User: The target is S-adenosylhomocysteine hydrolase from Enterobacteriaceae.

Target sequence: MSVIALVRQRINRMRRGIPFSISGFYPLGSRASVQQAMSRLAKEGMIVRVDRGFYARPKPLKNIPSIKIVTSAEKVVAAWAKERGYKITIQGLEAAYRLGMQTQAPVKRIYWSNGPTREFKVGNETVIVQAQVRK

Starting minibinder: DDEMFRAVMLELLMMYLMIMRRIRELRAKRRRSRREERNIRQLERNARNVMEQMINHILYKLADD

All structures and outcomes here come from computational prediction, with nothing measured experimentally. What does the binder change E11W do in the first trial?

Model: It is predicted to be neutral, so the starting design remains the reference. E11, in the binder's first helix, lies against the target's A96 and R109. Tryptophan also reaches I90, L93, A95 and L99 and hydrogen-bonds to the target backbone at Q91 and G92. However, the binder's M4 and V8 lose the target's E74, which may offset the added packing.

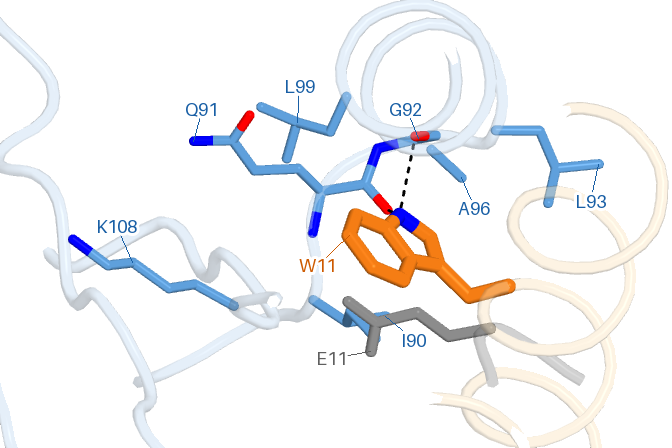
E11W near target I90, L93, A96 and L99, with the old side chain in gray, the new one in orange and target residues in blue. Only one of the repeated predictions is pictured each time, with dashes for its possible hydrogen bonds; some don't hold up in repeat predictions, and the text doesn't count them.

User: What about A63M?

Model: It ranks worse and is dropped. A63, near the end of the second helix, touches the target's K59 and hydrogen-bonds to it through its own backbone. The methionine variant has no reliable predicted placement, so the cause is unclear.

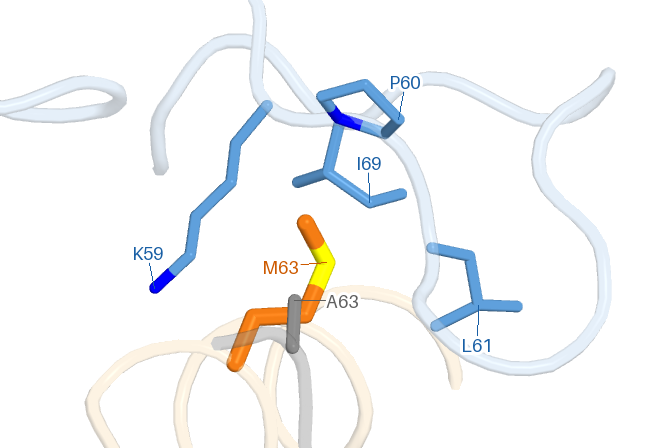
A63M beside target K59, P60, L61 and I69.

User: How does E11D+Y60R fare?

Model: The pair comes out behind in the prediction. It shortens the side chain facing the target's A96 and R109, and removes a ring that rests on the target's G17, I69, T71 and K75. The model cannot settle on a binding arrangement, and neither change can be blamed alone.

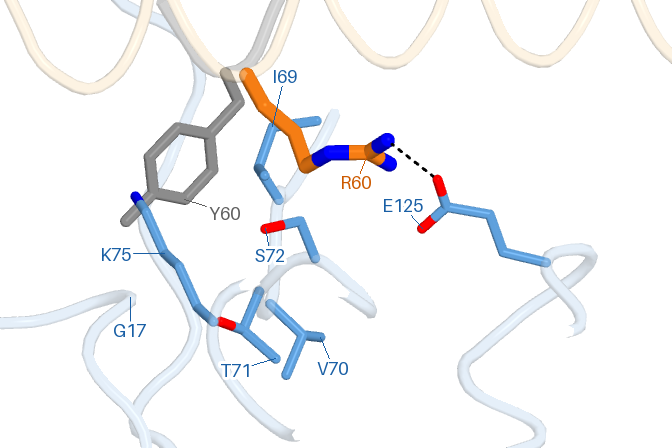
Y60R with target G17, I69, T71 and K75.

User: And N49K?

Model: The predicted effect is negative. N49, midway along the second helix, hydrogen-bonds to the backbone of the target's N124. A long, charged lysine may be a poor substitute for that compact amide, but the variant's position is too uncertain to tell.

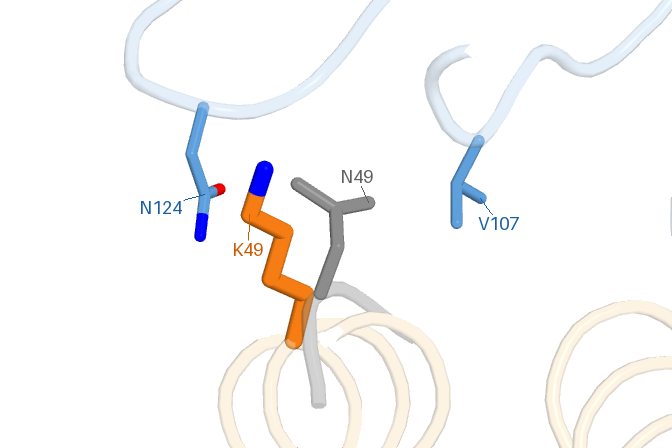
N49K next to target V107 and N124.

User: What happens with H57R?

Model: It ranks far better and becomes the reference. The histidine, on the second helix, touches the target's S72 and hydrogen-bonds to E74 and E125. Arginine forms salt bridges with both glutamates, which plausibly outweighs the nearby positive charge of the target's R109. Elsewhere, the binder's E11 gains a salt bridge with R109.

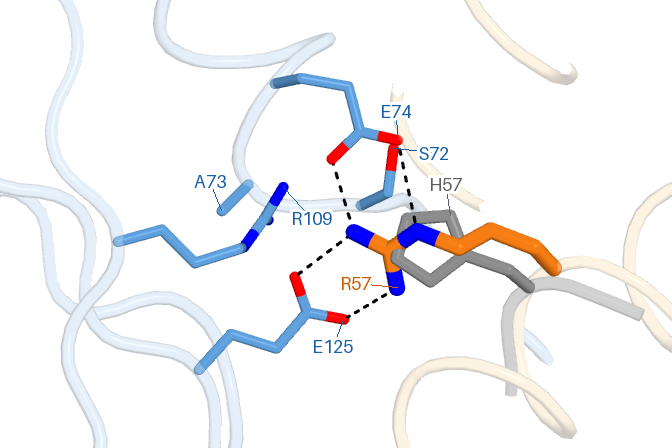
H57R among target S72, E74, R109 and E125.

User: Next is N56S+A63D.

Model: This is predicted to be beneficial, and both changes join H57R in the reference. S56 gives up the asparagine's hydrogen bond to the backbone of the target's T71 and only grazes I69. D63 lies against the target's L61 and K62, with hydrogen bonds involving K59 and K62. An acid should suit this lysine-bearing loop, though the trial cannot divide the credit. The binder's E11 and R21 also gain hydrogen bonds to the target's Y111 and Y97, respectively.

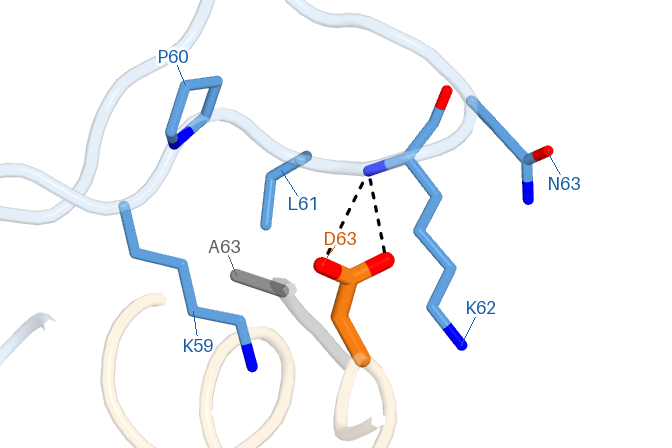
A63D at the target loop containing K59, P60, L61 and K62.

User: How does L10V+E11Y compare?

Model: It comes out far behind in the prediction. Position 10 only brushes the target's L93 with either side chain. Y11 packs against the target's G92, A96 and R109, but lacks glutamate's salt bridge with R109 and hydrogen bond to Y111. The binder's R21 also loses its bond to the target's Y97. These polar losses are a likely cause, though L10V may contribute.

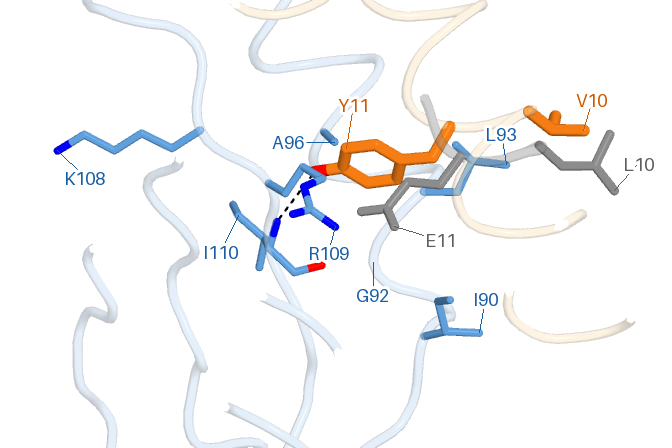
L10V+E11Y with target G92, L93, A96 and R109.

User: What does R21E+L59F do?

Model: The prediction is that it is very harmful. F59 rests on the target's L61 just as leucine does. E21, however, loses arginine's hydrogen bond to the target's Y97 and finds no lasting partner, while the binder's M14 comes off the same ring. That makes R21E the likelier culprit.

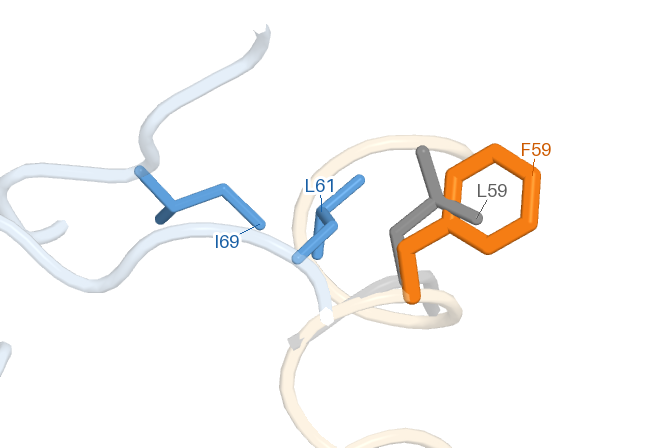
L59F near target L61 and I69.

User: And A7I+V50Q?

Model: This variant ranks worse. Isoleucine turns the binder's faint contact with the target's I90 into real packing, but Q50 abandons the target's V107, which valine touches. Replacing that nonpolar contact with a polar side chain may cost more than I7 adds.

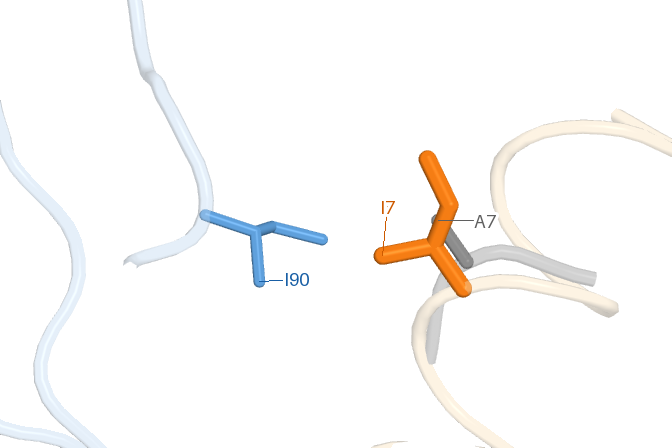
A7I beside target I90.

User: What is the outcome for V8H?

Model: It is predicted to be strongly deleterious. V8 sits on the first helix against the target's E74, the glutamate that also pairs with the binder's R57. A bulkier, polar ring might crowd that spot, but there is no dependable model of the complex to confirm it.

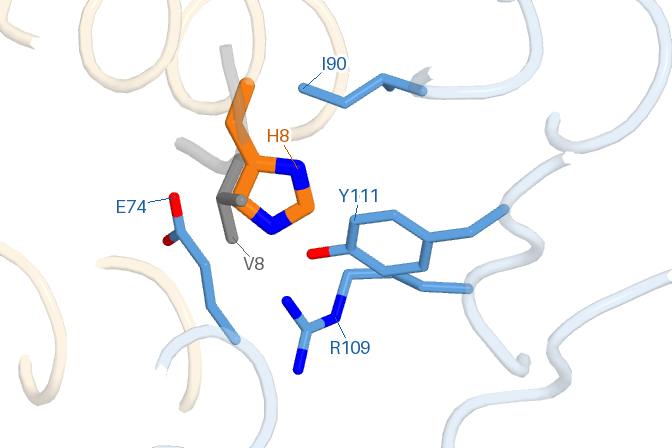
V8H with target E74, I90, R109 and Y111.

User: How about L17E+R21E?

Model: It ranks far worse. In the reference, L17 skims the target's Y97 and R21 hydrogen-bonds to it. Neither glutamate holds a stable contact. As with R21E+L59F, the binder's M14 leaves Y97 and E11 loses its bond to the target's Y111. The shared pattern points toward R21E, without isolating it.

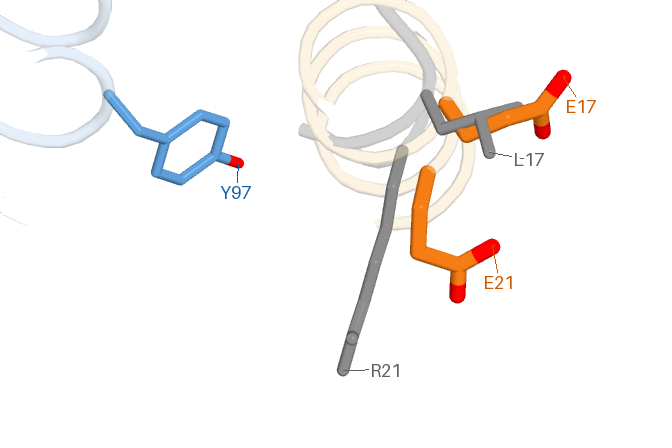
L17E+R21E around target Y97.

User: What does E11D do by itself?

Model: Its predicted effect is negative. Aspartate keeps the charge but touches only the target's G92, losing the salt bridge to R109 and the hydrogen bond to Y111. Being one carbon shorter, it apparently cannot reach them. Tryptophan, neutral in the starting design, may make up for its lack of charge through broad packing, which aspartate cannot offer.

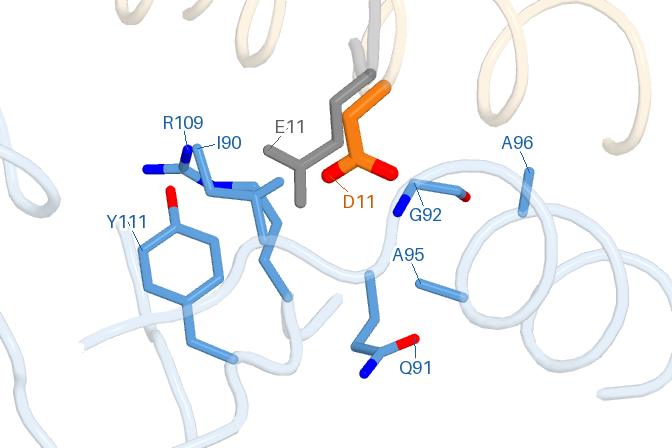
E11D with target G92, A96, R109 and Y111.

User: And M18G?

Model: It comes out ahead in the prediction and is carried into the reference. M18, on the first helix, packs against the target's Y97, G100 and M101, whereas glycine hardly meets them. Meanwhile, the binder's E11 leaves the target's A96, gains a hydrogen bond to Q91 and packs against Y111. Removing the side chain may let the helix settle differently. That is an inference, since glycine usually destabilizes helices and the local contacts do not explain the gain.

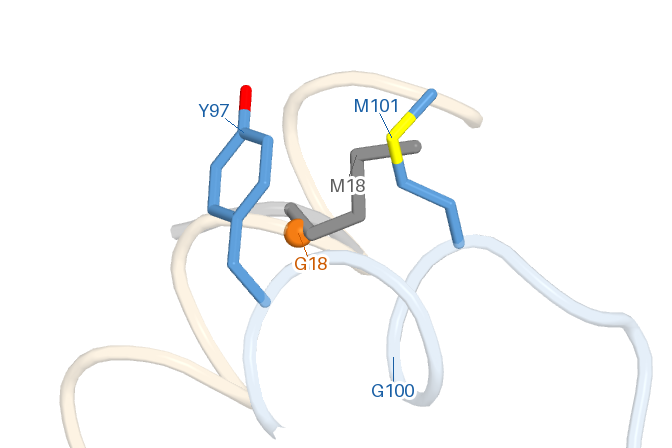
M18G facing target Y97, G100 and M101.

User: What comes of Y60E+D63N?

Model: The pair ranks about the same, so the reference stands. E60 loses tyrosine's contacts with the target's R16 and G17 but forms salt bridges with K59 and K75. N63 gives up aspartate's salt bridge to K59 while still hydrogen-bonding to that loop's backbone. The negative charge in effect moves along the binder, and the gains and losses may cancel.

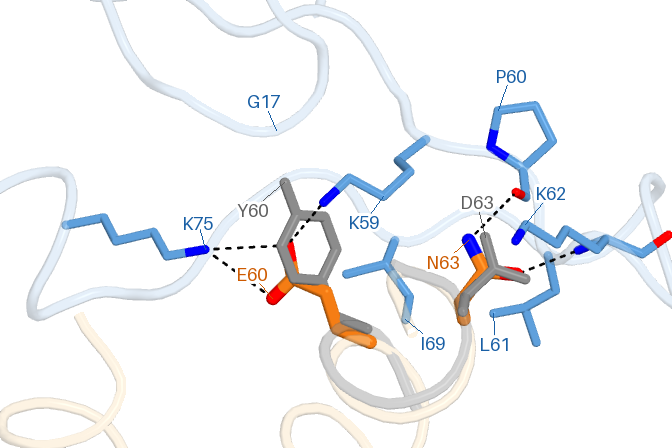
Y60E+D63N with target G17, K59, K62, I69 and K75.

User: How does M15L+R21E do?

Model: The predicted effect is strongly negative, and no trustworthy arrangement emerges. In the reference, M15 packs against the target's L99 and R109, and R21 engages Y97 and M101. Because R21E also appears in other variants that fall far behind, this says little about leucine at position 15.

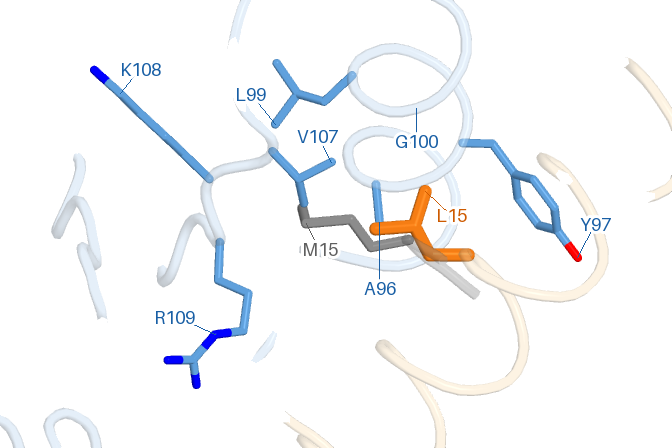
M15L near target A96, L99, V107 and R109.

User: What about I19L?

Model: It is predicted to be harmless but brings no gain, so I19 stays. Both side chains lie against the target's G100, which seems to accept either of these similarly sized nonpolar shapes.

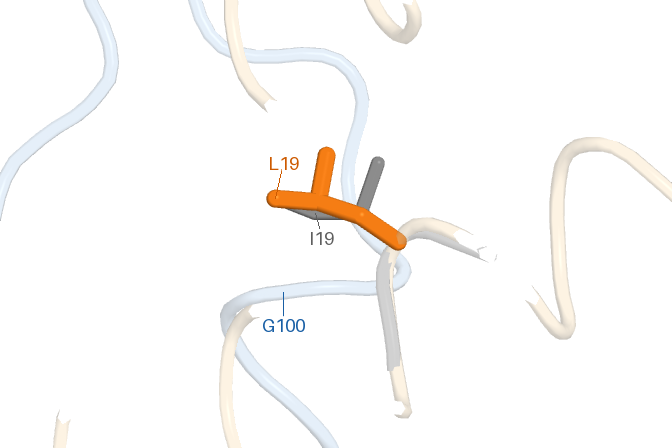
I19L against target G100.

User: And D64E?

Model: The predicted effect is neutral, and D64 is kept. Near the binder's C-terminus, aspartate forms a salt bridge with the target's K59, while glutamate instead hydrogen-bonds through its backbone to K62. That bridge looks dispensable, perhaps because the binder's D63 already pairs with K59 in the reference.

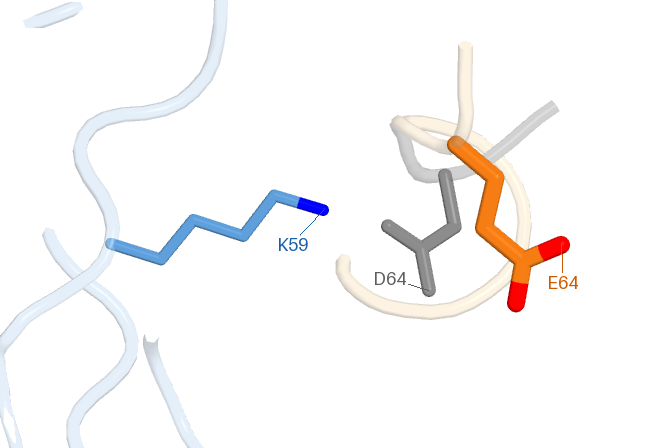
D64E beside target K59.

User: What does M15E+E25F give?

Model: It falls far behind in the prediction, with no clear placement on the target. E25 has no persistent contact to lose, while M15 packs against the target's L99 and R109. Putting a charge into a partly nonpolar site could be costly, though E25F cannot be ruled out.

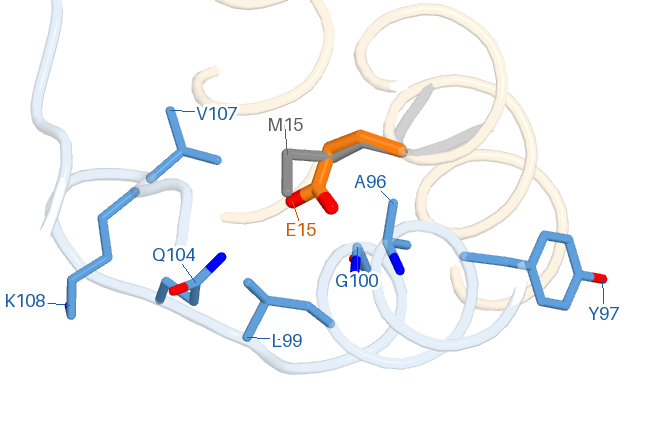
M15E, with the variant laid onto the earlier design's pose, near target A96, L99, G100 and V107.

User: Which design is best overall, and what does this target want from a binder?

Model: The best carries M18G+N56S+H57R+A63D and ranks far better than the start, with a confidently predicted interface.

Final sequence: DDEMFRAVMLELLMMYLGIMRRIRELRAKRRRSRREERNIRQLERNARNVMEQMISRILYKLDDD

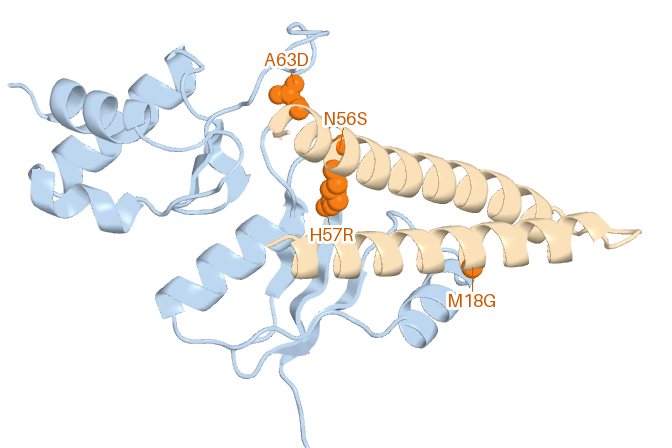
The whole final complex, with the target in pale blue, the binder in pale orange and side chains that differ from the start as orange spheres.

The predictions favor well-placed charges. The clearest is arginine at binder position 57, between the target's E74 and E125. At position 11, glutamate has the length to reach the target's Q91, R109 and Y111. An acid around binder positions 60 to 64 appears to suit the target's K59, with some freedom in where it sits.

The predictions also favor keeping the binder's V8 against the target's E74 and N49 at the backbone of N124, and having no side chain at position 18, opposite G100. Less certainly, since the evidence comes from paired changes, they favor the binder's R21 at the target's Y97, M15 at L99 and V50 at V107. Position 19 accepts isoleucine or leucine.

The single changes to avoid are V8H, E11D, N49K and A63M. The predictions also disfavor every tested combination containing R21E, along with those containing E11Y, M15E or V50Q. Extra packing alone does not reliably improve a design's predicted standing against this target.